# An antibody Fv against a chagasin domain protein

The starting design is an antibody Fv that sits across the strands and neighbouring loops of its target, a proteinase inhibitor I42 chagasin domain-containing protein from Francisellaceae. All structures and effects on binding here are computed, not measured.

Target: MFRVLGILLVFAPSFALAEMTQKYIDSIYTKPIFLDGNHKTINIALPVDSTDGYRWFLVSPDYDYIRPVSYEHESANIEKSKYGGLDSFKLRAHDRFKKAPQKIILHFECFRPFESNPKIFKKDIIVLSLLN

Starting design: VH: EVQLVQSGAEVKKPGASVKVSCKASGYTLIDYSMHWVRQAPGQGLEWIGYIYLLVDFITYRRKFQGRVTMTADTSTSTVYMELSSLRSEDTAVYYCARFDVLLFVIDYWGQGTLVTVSS VL: DVQVTQSPSSLSASVGDRVTITCRSSQSLRYVDGIKFLSWYLHKPGKAPQLLIYEASTRASGVPDRFSGSGSGTDFTLTISSLQPEDFATYYCQQYYSYPFTFGQGTKVEIK

In silico complex, binder last:
Amino acid sequence: MFRVLGILLVFAPSFALAEMTQKYIDSIYTKPIFLDGNHKTINIALPVDSTDGYRWFLVSPDYDYIRPVSYEHESANIEKSKYGGLDSFKLRAHDRFKKAPQKIILHFECFRPFESNPKIFKKDIIVLSLLN
Amino acid sequence: EVQLVQSGAEVKKPGASVKVSCKASGYTLIDYSMHWVRQAPGQGLEWIGYIYLLVDFITYRRKFQGRVTMTADTSTSTVYMELSSLRSEDTAVYYCARFDVLLFVIDYWGQGTLVTVSS
Amino acid sequence: DVQVTQSPSSLSASVGDRVTITCRSSQSLRYVDGIKFLSWYLHKPGKAPQLLIYEASTRASGVPDRFSGSGSGTDFTLTISSLQPEDFATYYCQQYYSYPFTFGQGTKVEIK
């Protein structure tokens, strides 16, 4: 009767990116973004698990006040980044947003765009116009 | 008052590594990205890469990929850049530079750290 | 990569002179809605560089009115309307339109 000597292989994970959570997303951009009369654009950078097909989307912005200008996706240096990528949105504030102190909320959703019932991460970012 | 104070000058031999520190004060380190730029003697400024702690993102210019490592210690408000496998052409003044993500521009620089690589 | 080239590489001037430095990029730095991703820095040896101008023409906070920037597309200019003793330094333009960020070779402004 042969007993197979079981070698317990402890697999050290070779490399794994941290899994994105809504709790982490809630912890970033907790302070409002302030725009004054000198600011024409802002850059919103959001971490993304791009290796798992996720991308951020700006949801129904108020075009009367703020417009998306461009979007860039950067792949992470995996050794040093927590997630696989960074989604950057450049936005332009309209002059009318800066005519009085105003508040808008930017709504972002992160999901795999080709899934029929995707898991969605959400981020709301507050933007305040400042006079001066 | 925003200040970026870098570690002192270093002399290294070819093949060694150097780790330059940049201590930030007058602002919250995680809210801004930190860029690294160098200037070799008689040369222009050369961008190396950046670290952005708010979103846990790091990237390097391709020519430095595999030799540069950027890290941070938020408890001391300090960013580090380590360059390995040093060559004589790595002799330069190394700057940390704060990037204002709202203005989308580098607005404050450290005083620079001279790294000399000589045999 | 986007390259930026400054001219002149050096110049001599007296206090009170009007100084003009040019920066040319290898491609347009104009973004949608006319925003231009070009900045100017002042640098003295042993000191931290100082931001003067961003978006081609916007003065950074605390920068004196004698500094102004202009230009569009590929051609940009920094003007010092009346040179002061503290303005003798090396000036750099930088494009931040795309990565990698690139800098001009510098223009040294020397006392005549």

Binder residues carry H: or L: for the heavy or light chain and are numbered sequentially along each. Target residues have no prefix.

CDR-H2 lays H:Phe57 against Glu74, Ser75, Ala76, Gly85 and Leu86, while H:Tyr50 hydrogen-bonds to Glu74. CDR-H3 brings hydrophobic side chains to the region around His39 and Asn43, and CDR-L1 faces the basic residues Lys90 and Arg92. Each trial makes its swaps in the best design so far, the incumbent.

## Trial 1: isoleucine for H:Phe104, aspartate for L:Tyr31

Isoleucine goes in place of H:Phe104, which rests on Asn43 and Lys90. Aspartate replaces L:Tyr31, which lies against Val69, Ser70 and Lys90 and hydrogen-bonds to Ser70. Predicted binding improves on the start, and this variant becomes the incumbent.

H:Ile104 meets Thr41 and Asn43, L:Asp31 forms a salt bridge with Arg92, and L:Asp33 gains one with Arg67. Extra negative charge probably suits this basic patch, though either swap could be responsible.

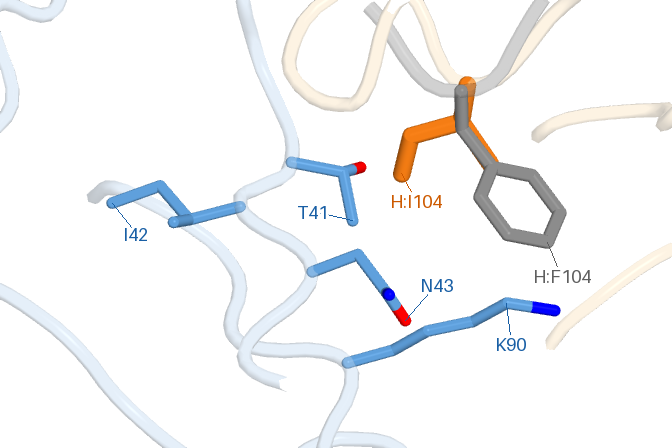
Isoleucine in place of H:Phe104, old side chain gray and new orange, with target residues Thr41, Ile42, Asn43 and Lys90 in blue. These views use one predicted model apiece and draw its polar contacts as dashes; only those that persist from model to model count as bonds in the text.

## Trial 2: threonine for H:Ile58 and L:Asp33

Threonines replace H:Ile58, which touches Ile78 and has a backbone hydrogen bond to Ser81, and L:Asp33, which pairs with Arg67 and Arg92. Once these swaps are made, the predicted interaction is severely undermined, and the incumbent stays.

The variant cannot be placed reliably. Threonine cannot keep the salt bridges and offers Ile78 less hydrophobic surface, so both losses may matter.

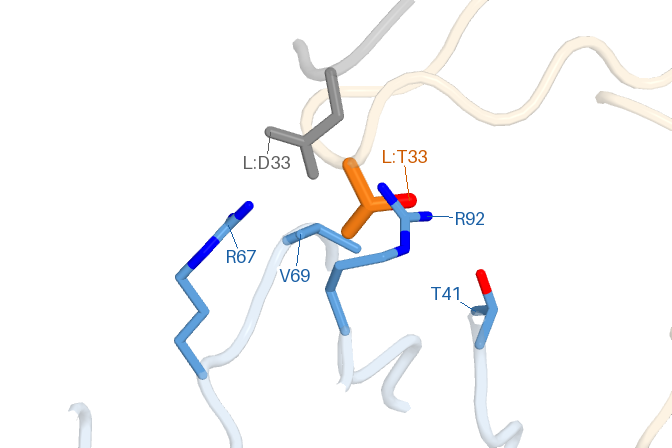
Threonine in place of L:Asp33, overlaid on the earlier pose near Arg67 and Arg92.

## Trial 3: arginine for H:Tyr52, phenylalanine for H:Leu54

Arginine goes in place of H:Tyr52, which covers Ala45, and phenylalanine in place of H:Leu54, which leans on Tyr29. The computed verdict is a badly impaired binder, so neither is kept.

No dependable pose emerges. A charge may be unwelcome against alanine, or the ring may not fit the leucine's space.

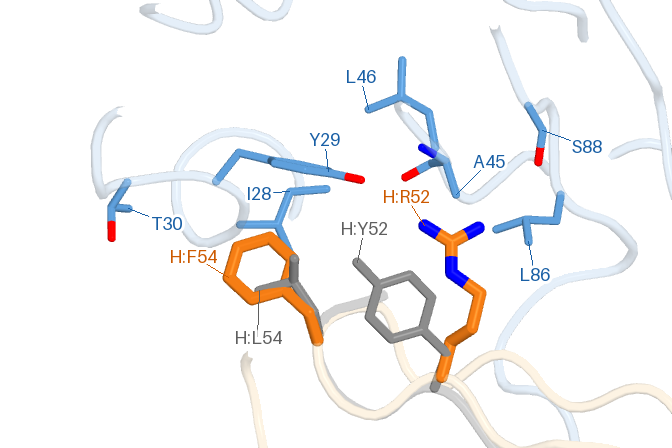
Arginine at H:52 and phenylalanine at H:54, overlaid on the earlier pose near Tyr29 and Ala45.

## Trial 4: glycine for H:Asp56, threonine for L:Ile35

Glycine replaces H:Asp56, which lies against Lys82 and bonds to it backbone to backbone. Threonine replaces L:Ile35, which contacts Lys40 and Arg92. When you put these in, predicted affinity falls steeply, and both are dropped.

The binding geometry is now uncertain. Glycine might loosen CDR-H2, and threonine has less carbon to lay along the long basic side chains.

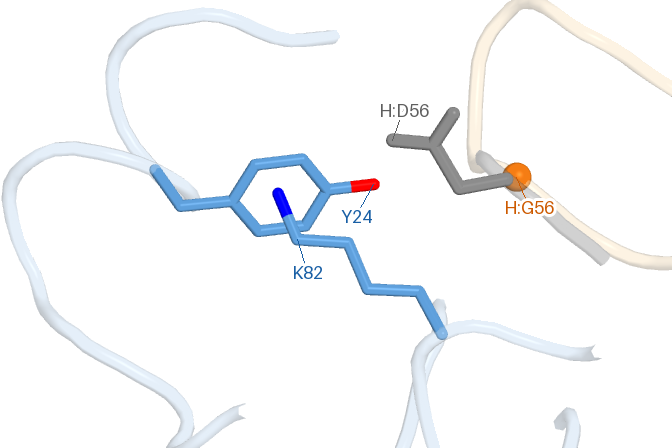
Glycine in place of H:Asp56, overlaid on the earlier pose near Tyr24 and Lys82.

## Trial 5: tyrosine for H:Leu54 and H:Ile58

Tyrosines go in place of H:Leu54, on Tyr29, and H:Ile58, beside Ile78 and Ser81. The prediction flags a large loss of affinity, and the incumbent stands.

There are no trustworthy contacts to read, but these aliphatic sites may lack room for rings.

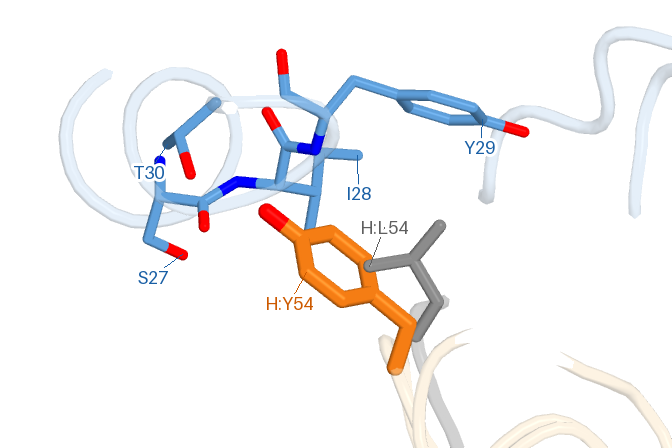
Tyrosine in place of H:Leu54, overlaid on the earlier pose near Ile28 and Tyr29.

## Trial 6: phenylalanine for H:Leu54, tyrosine for H:Val55

Phenylalanine replaces H:Leu54 at Tyr29, and tyrosine replaces H:Val55, which nestles against Pro47 and Leu86. With these swaps, the complex is expected to form far less readily, and neither is carried forward.

Again the pose is unresolved. Enlarging neighbouring residues plausibly crowds the loop, although neither swap is tested alone.

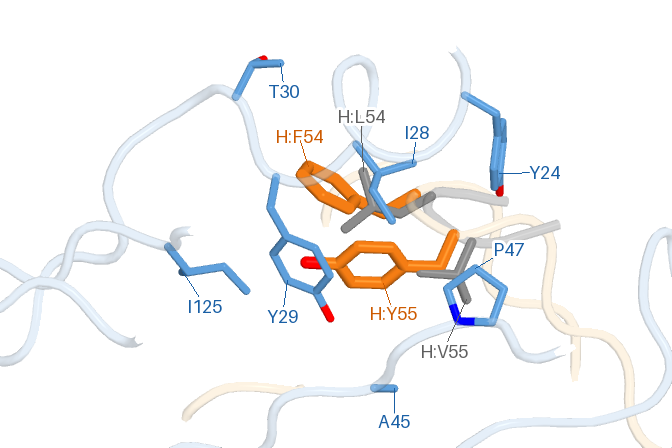
Phenylalanine at H:54 and tyrosine at H:55, overlaid on the earlier pose near Tyr29 and Pro47.

## Trial 7: asparagine for H:Asp56, glutamate for L:Tyr97

Asparagine goes in place of H:Asp56, the partner of Lys82, and glutamate in place of L:Tyr97, a CDR-L3 residue with no consistent target contact. Predicted binding improves, making this the incumbent.

The pose shifts. H:Asn56 only grazes Phe15, Leu17 and Tyr24, and L:Glu97 brushes Glu72 and Lys90. H:Tyr50, H:Tyr60 and H:Phe99 gain packing against Glu74, Asn77 and Asn43 respectively, while L:Asp31 and L:Asp33 lose their salt bridges to Arg92. The new side chains' faint contacts explain little, so the gain may come from the reseating.

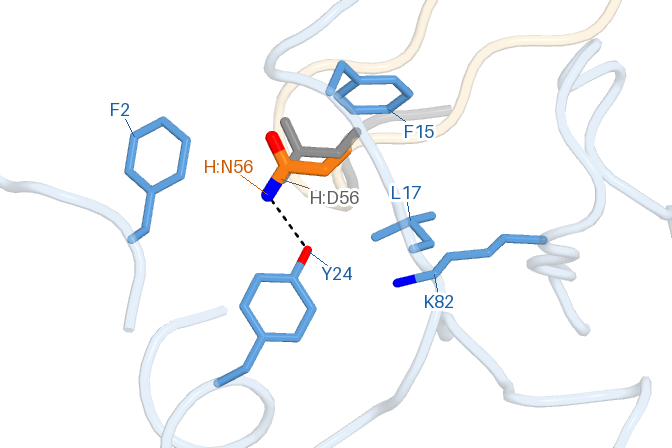
Asparagine in place of H:Asp56, with Phe15, Leu17, Tyr24 and Lys82.

## Trial 8: serine for H:Asp31, methionine for H:Tyr52

Serine replaces H:Asp31 in CDR-H1, which has no settled partner, and methionine replaces H:Tyr52 over Ala45. Once both are in, the modelled interaction is greatly weakened, and the incumbent is retained.

The Fv finds no convincing placement. Losing the ring over Ala45 is the likelier cause, consistent with trial 3.

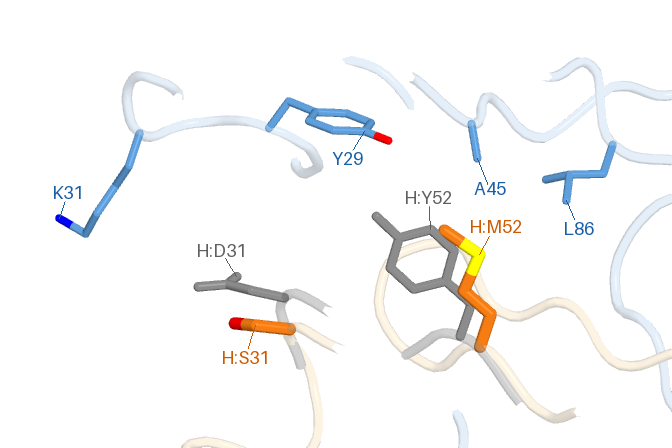
Serine at H:31 and methionine at H:52, with the target's Tyr29, Lys31, Ala45 and Leu86.

## Trial 9: glutamate for H:Leu54, tyrosine for H:Phe57

Glutamate goes in place of H:Leu54, on Tyr29, and tyrosine in place of H:Phe57, bedded on Glu74 to Ala76, Gly85 and Leu86. The predicted verdict is a much poorer binder, and both are discarded.

Without a reliable pose, one can only suspect that polar groups are costly to bury at these packing sites.

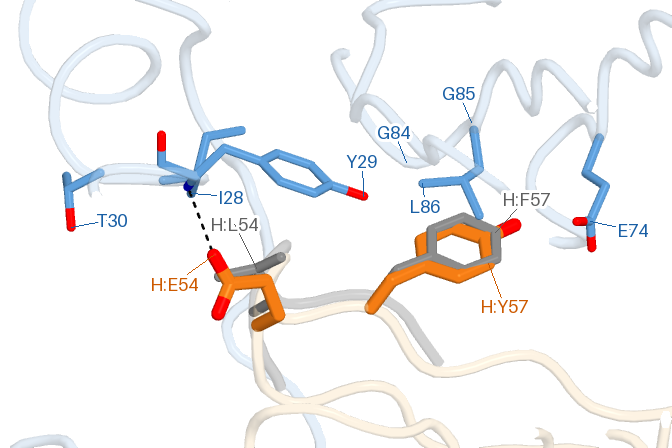
Glutamate at H:54 and tyrosine at H:57, with Tyr29, Glu74, Gly85 and Leu86.

## Trial 10: phenylalanine for H:Asn56, tyrosine for L:Phe37

Phenylalanine replaces H:Asn56, which skims Phe15, Leu17 and Tyr24, and tyrosine replaces L:Phe37, which rests on Val69 and Lys90. When you make these swaps, computed affinity drops sharply, so the incumbent remains.

H:Phe56 contacts Phe11, Phe15, Ala16 and Tyr83, and L:Tyr37 hydrogen-bonds to Lys90. But the Fv shifts: H:Tyr50 loses Glu74, and H:Leu54 leaves Tyr29 for Tyr24, Ile28 and Pro47. The new contacts apparently do not repay those given up.

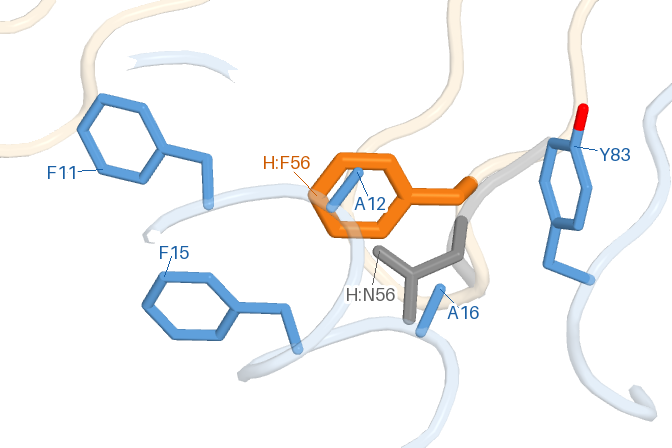
Phenylalanine in place of H:Asn56 near Phe11, Phe15 and Tyr83, with the old binder overlaid on the new pose.

## Trial 11: isoleucine for H:Leu53, tryptophan for H:Phe57

Isoleucine goes in place of H:Leu53, which makes no lasting contact, and tryptophan in place of H:Phe57, in its site by Gly85 and Leu86. The pair is flagged for a large predicted affinity loss and set aside.

No clear binding mode appears. The indole may be too big for this site, though an effect of isoleucine on loop shape is possible.

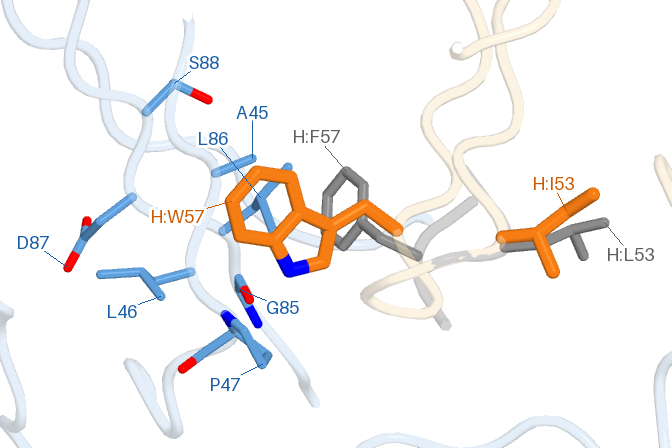
Isoleucine at H:53 and tryptophan at H:57, overlaid on the earlier pose near Pro47, Gly85 and Leu86.

## Trial 12: tyrosine for H:Phe57, threonine for L:Ile35

Tyrosine replaces H:Phe57 in that same site, and threonine replaces L:Ile35, now against Val69 and Arg92. If the binder takes both, its complex is predicted to form much less readily, and the incumbent holds.

The placement is again uncertain. Each swap brings a hydroxyl to a contact made by a nonpolar side chain, which may be the problem.

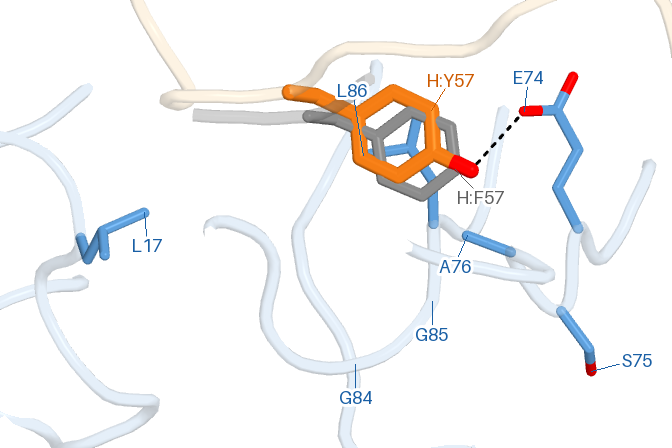
Tyrosine in place of H:Phe57, with Glu74, Ser75, Ala76, Gly85 and Leu86.

## Trial 13: lysine for H:Tyr50, aspartate for H:Asn56

Lysine goes in place of H:Tyr50, which touches and hydrogen-bonds to Glu74. Aspartate returns in place of H:Asn56, loosely near Phe15, Leu17 and Tyr24. Predicted binding improves, and the variant becomes the incumbent.

H:Lys50 forms a salt bridge with Glu74. H:Asp56 hydrogen-bonds to Tyr24 and recovers its backbone pairing with Lys82, and H:Ile58 regains its bond to Ser81. Charge pairing and a better anchored loop probably outweigh the lost packing of H:Tyr60 on Asn77 and L:Phe37 on Val69, but the credit cannot be divided.

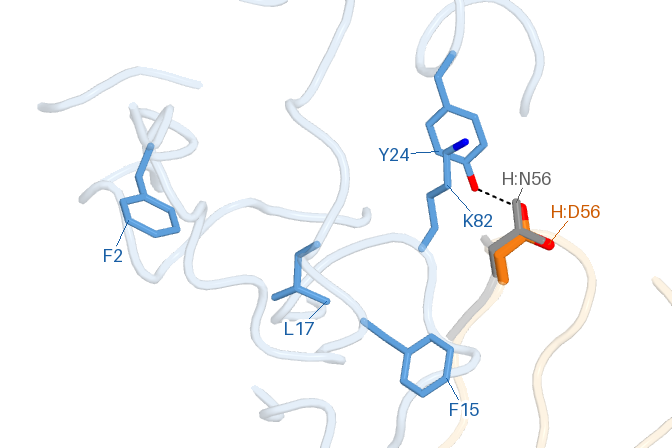
Aspartate in place of H:Asn56, with Phe15, Leu17, Tyr24 and Lys82.

## Trial 14: threonine for L:Ile35, tyrosine for L:Phe37

Threonine replaces L:Ile35, against Val69 and Arg92, and tyrosine replaces L:Phe37, against Lys90. Once these are made, the predicted interaction is strongly undermined, and neither is kept.

L:Thr35 hydrogen-bonds to Arg92, L:Tyr37 still lies on Lys90, and L:Asp33 gains contact with Val69 and a salt bridge to Arg92. These contacts do not explain so large a loss, though the isoleucine's packing may be worth more than the polar bonds.

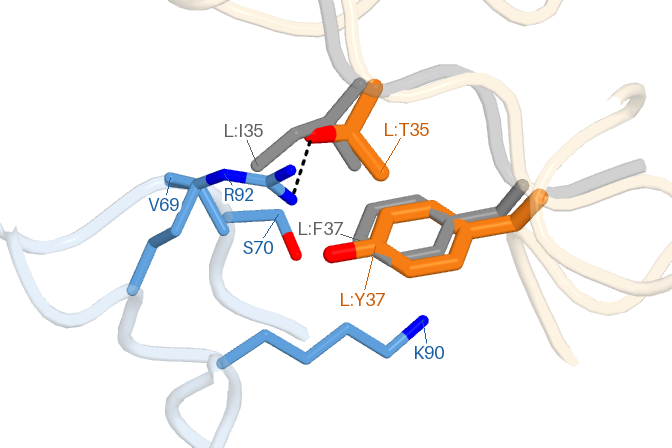
Threonine at L:35 and tyrosine at L:37, with Val69, Ser70, Lys90 and Arg92.

## Trial 15: tyrosine for H:Phe57, glutamate for H:Leu103

Tyrosine goes in place of H:Phe57, on Glu74 to Ala76, Gly85 and Leu86, and glutamate in place of H:Leu103, on His39. The computed verdict is an impaired binder, and the incumbent stays.

H:Tyr57 keeps most of its site, trading Ser75 for Ser81, so tyrosine can be accommodated. H:Glu103 moves to Asn43, and the backbone pairing with Asn43 passes from H:Val101 to H:Leu102, which loses its bond to Thr41. This slip in CDR-H3 may contribute to the loss.

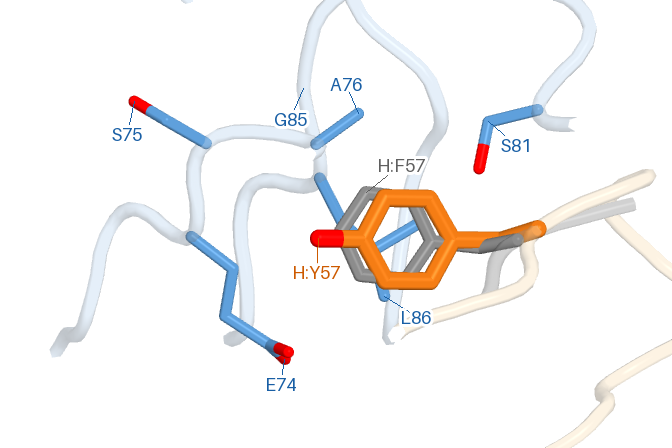
Tyrosine in place of H:Phe57, with Glu74, Ala76, Ser81 and Leu86.

## The best design and what the target wants

The best design comes from trial 13 and is predicted to bind far better than the start. It differs by H:Lys50, H:Ile104, L:Asp31 and L:Glu97.

Final design: VH: EVQLVQSGAEVKKPGASVKVSCKASGYTLIDYSMHWVRQAPGQGLEWIGKIYLLVDFITYRRKFQGRVTMTADTSTSTVYMELSSLRSEDTAVYYCARFDVLLIVIDYWGQGTLVTVSS VL: DVQVTQSPSSLSASVGDRVTITCRSSQSLRDVDGIKFLSWYLHKPGKAPQLLIYEASTRASGVPDRFSGSGSGTDFTLTISSLQPEDFATYYCQQYESYPFTFGQGTKVEIK

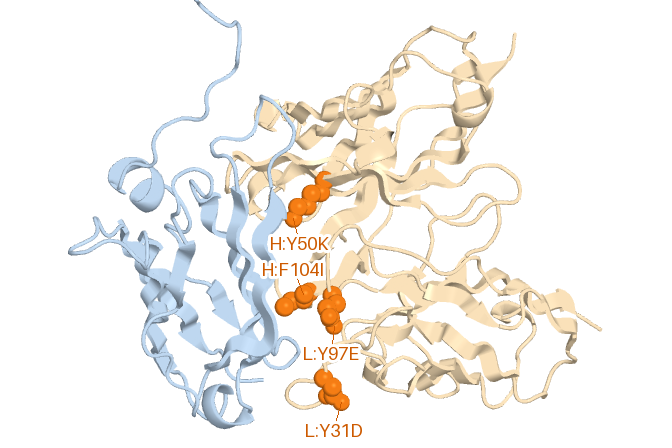
The final complex, target pale blue and binder pale orange, with side chains that differ from the start as orange spheres.

Because the swaps come in pairs, preferences at single positions are inferences. In CDR-H2, the predictions favor a positive charge at H:50 facing Glu74, tyrosine at H:52 over Ala45, aliphatic residues at H:54, H:55 and H:58, and phenylalanine at H:57. A small polar residue suits H:56, with aspartate reaching Tyr24 and Lys82.

They also favor an aliphatic stretch from H:101 to H:104, its backbone bonded to Thr41 and Asn43. The light chain does best with acidic residues near the basic patch, notably L:Asp33 at Arg67, alongside nonpolar L:Ile35 and L:Phe37 against Arg92 and Lys90.

The predictions argue against larger rings from H:54 to H:58, a negative charge at H:54 or H:103, and hydroxyls at H:57, L:35 or L:37, even where a new hydrogen bond results.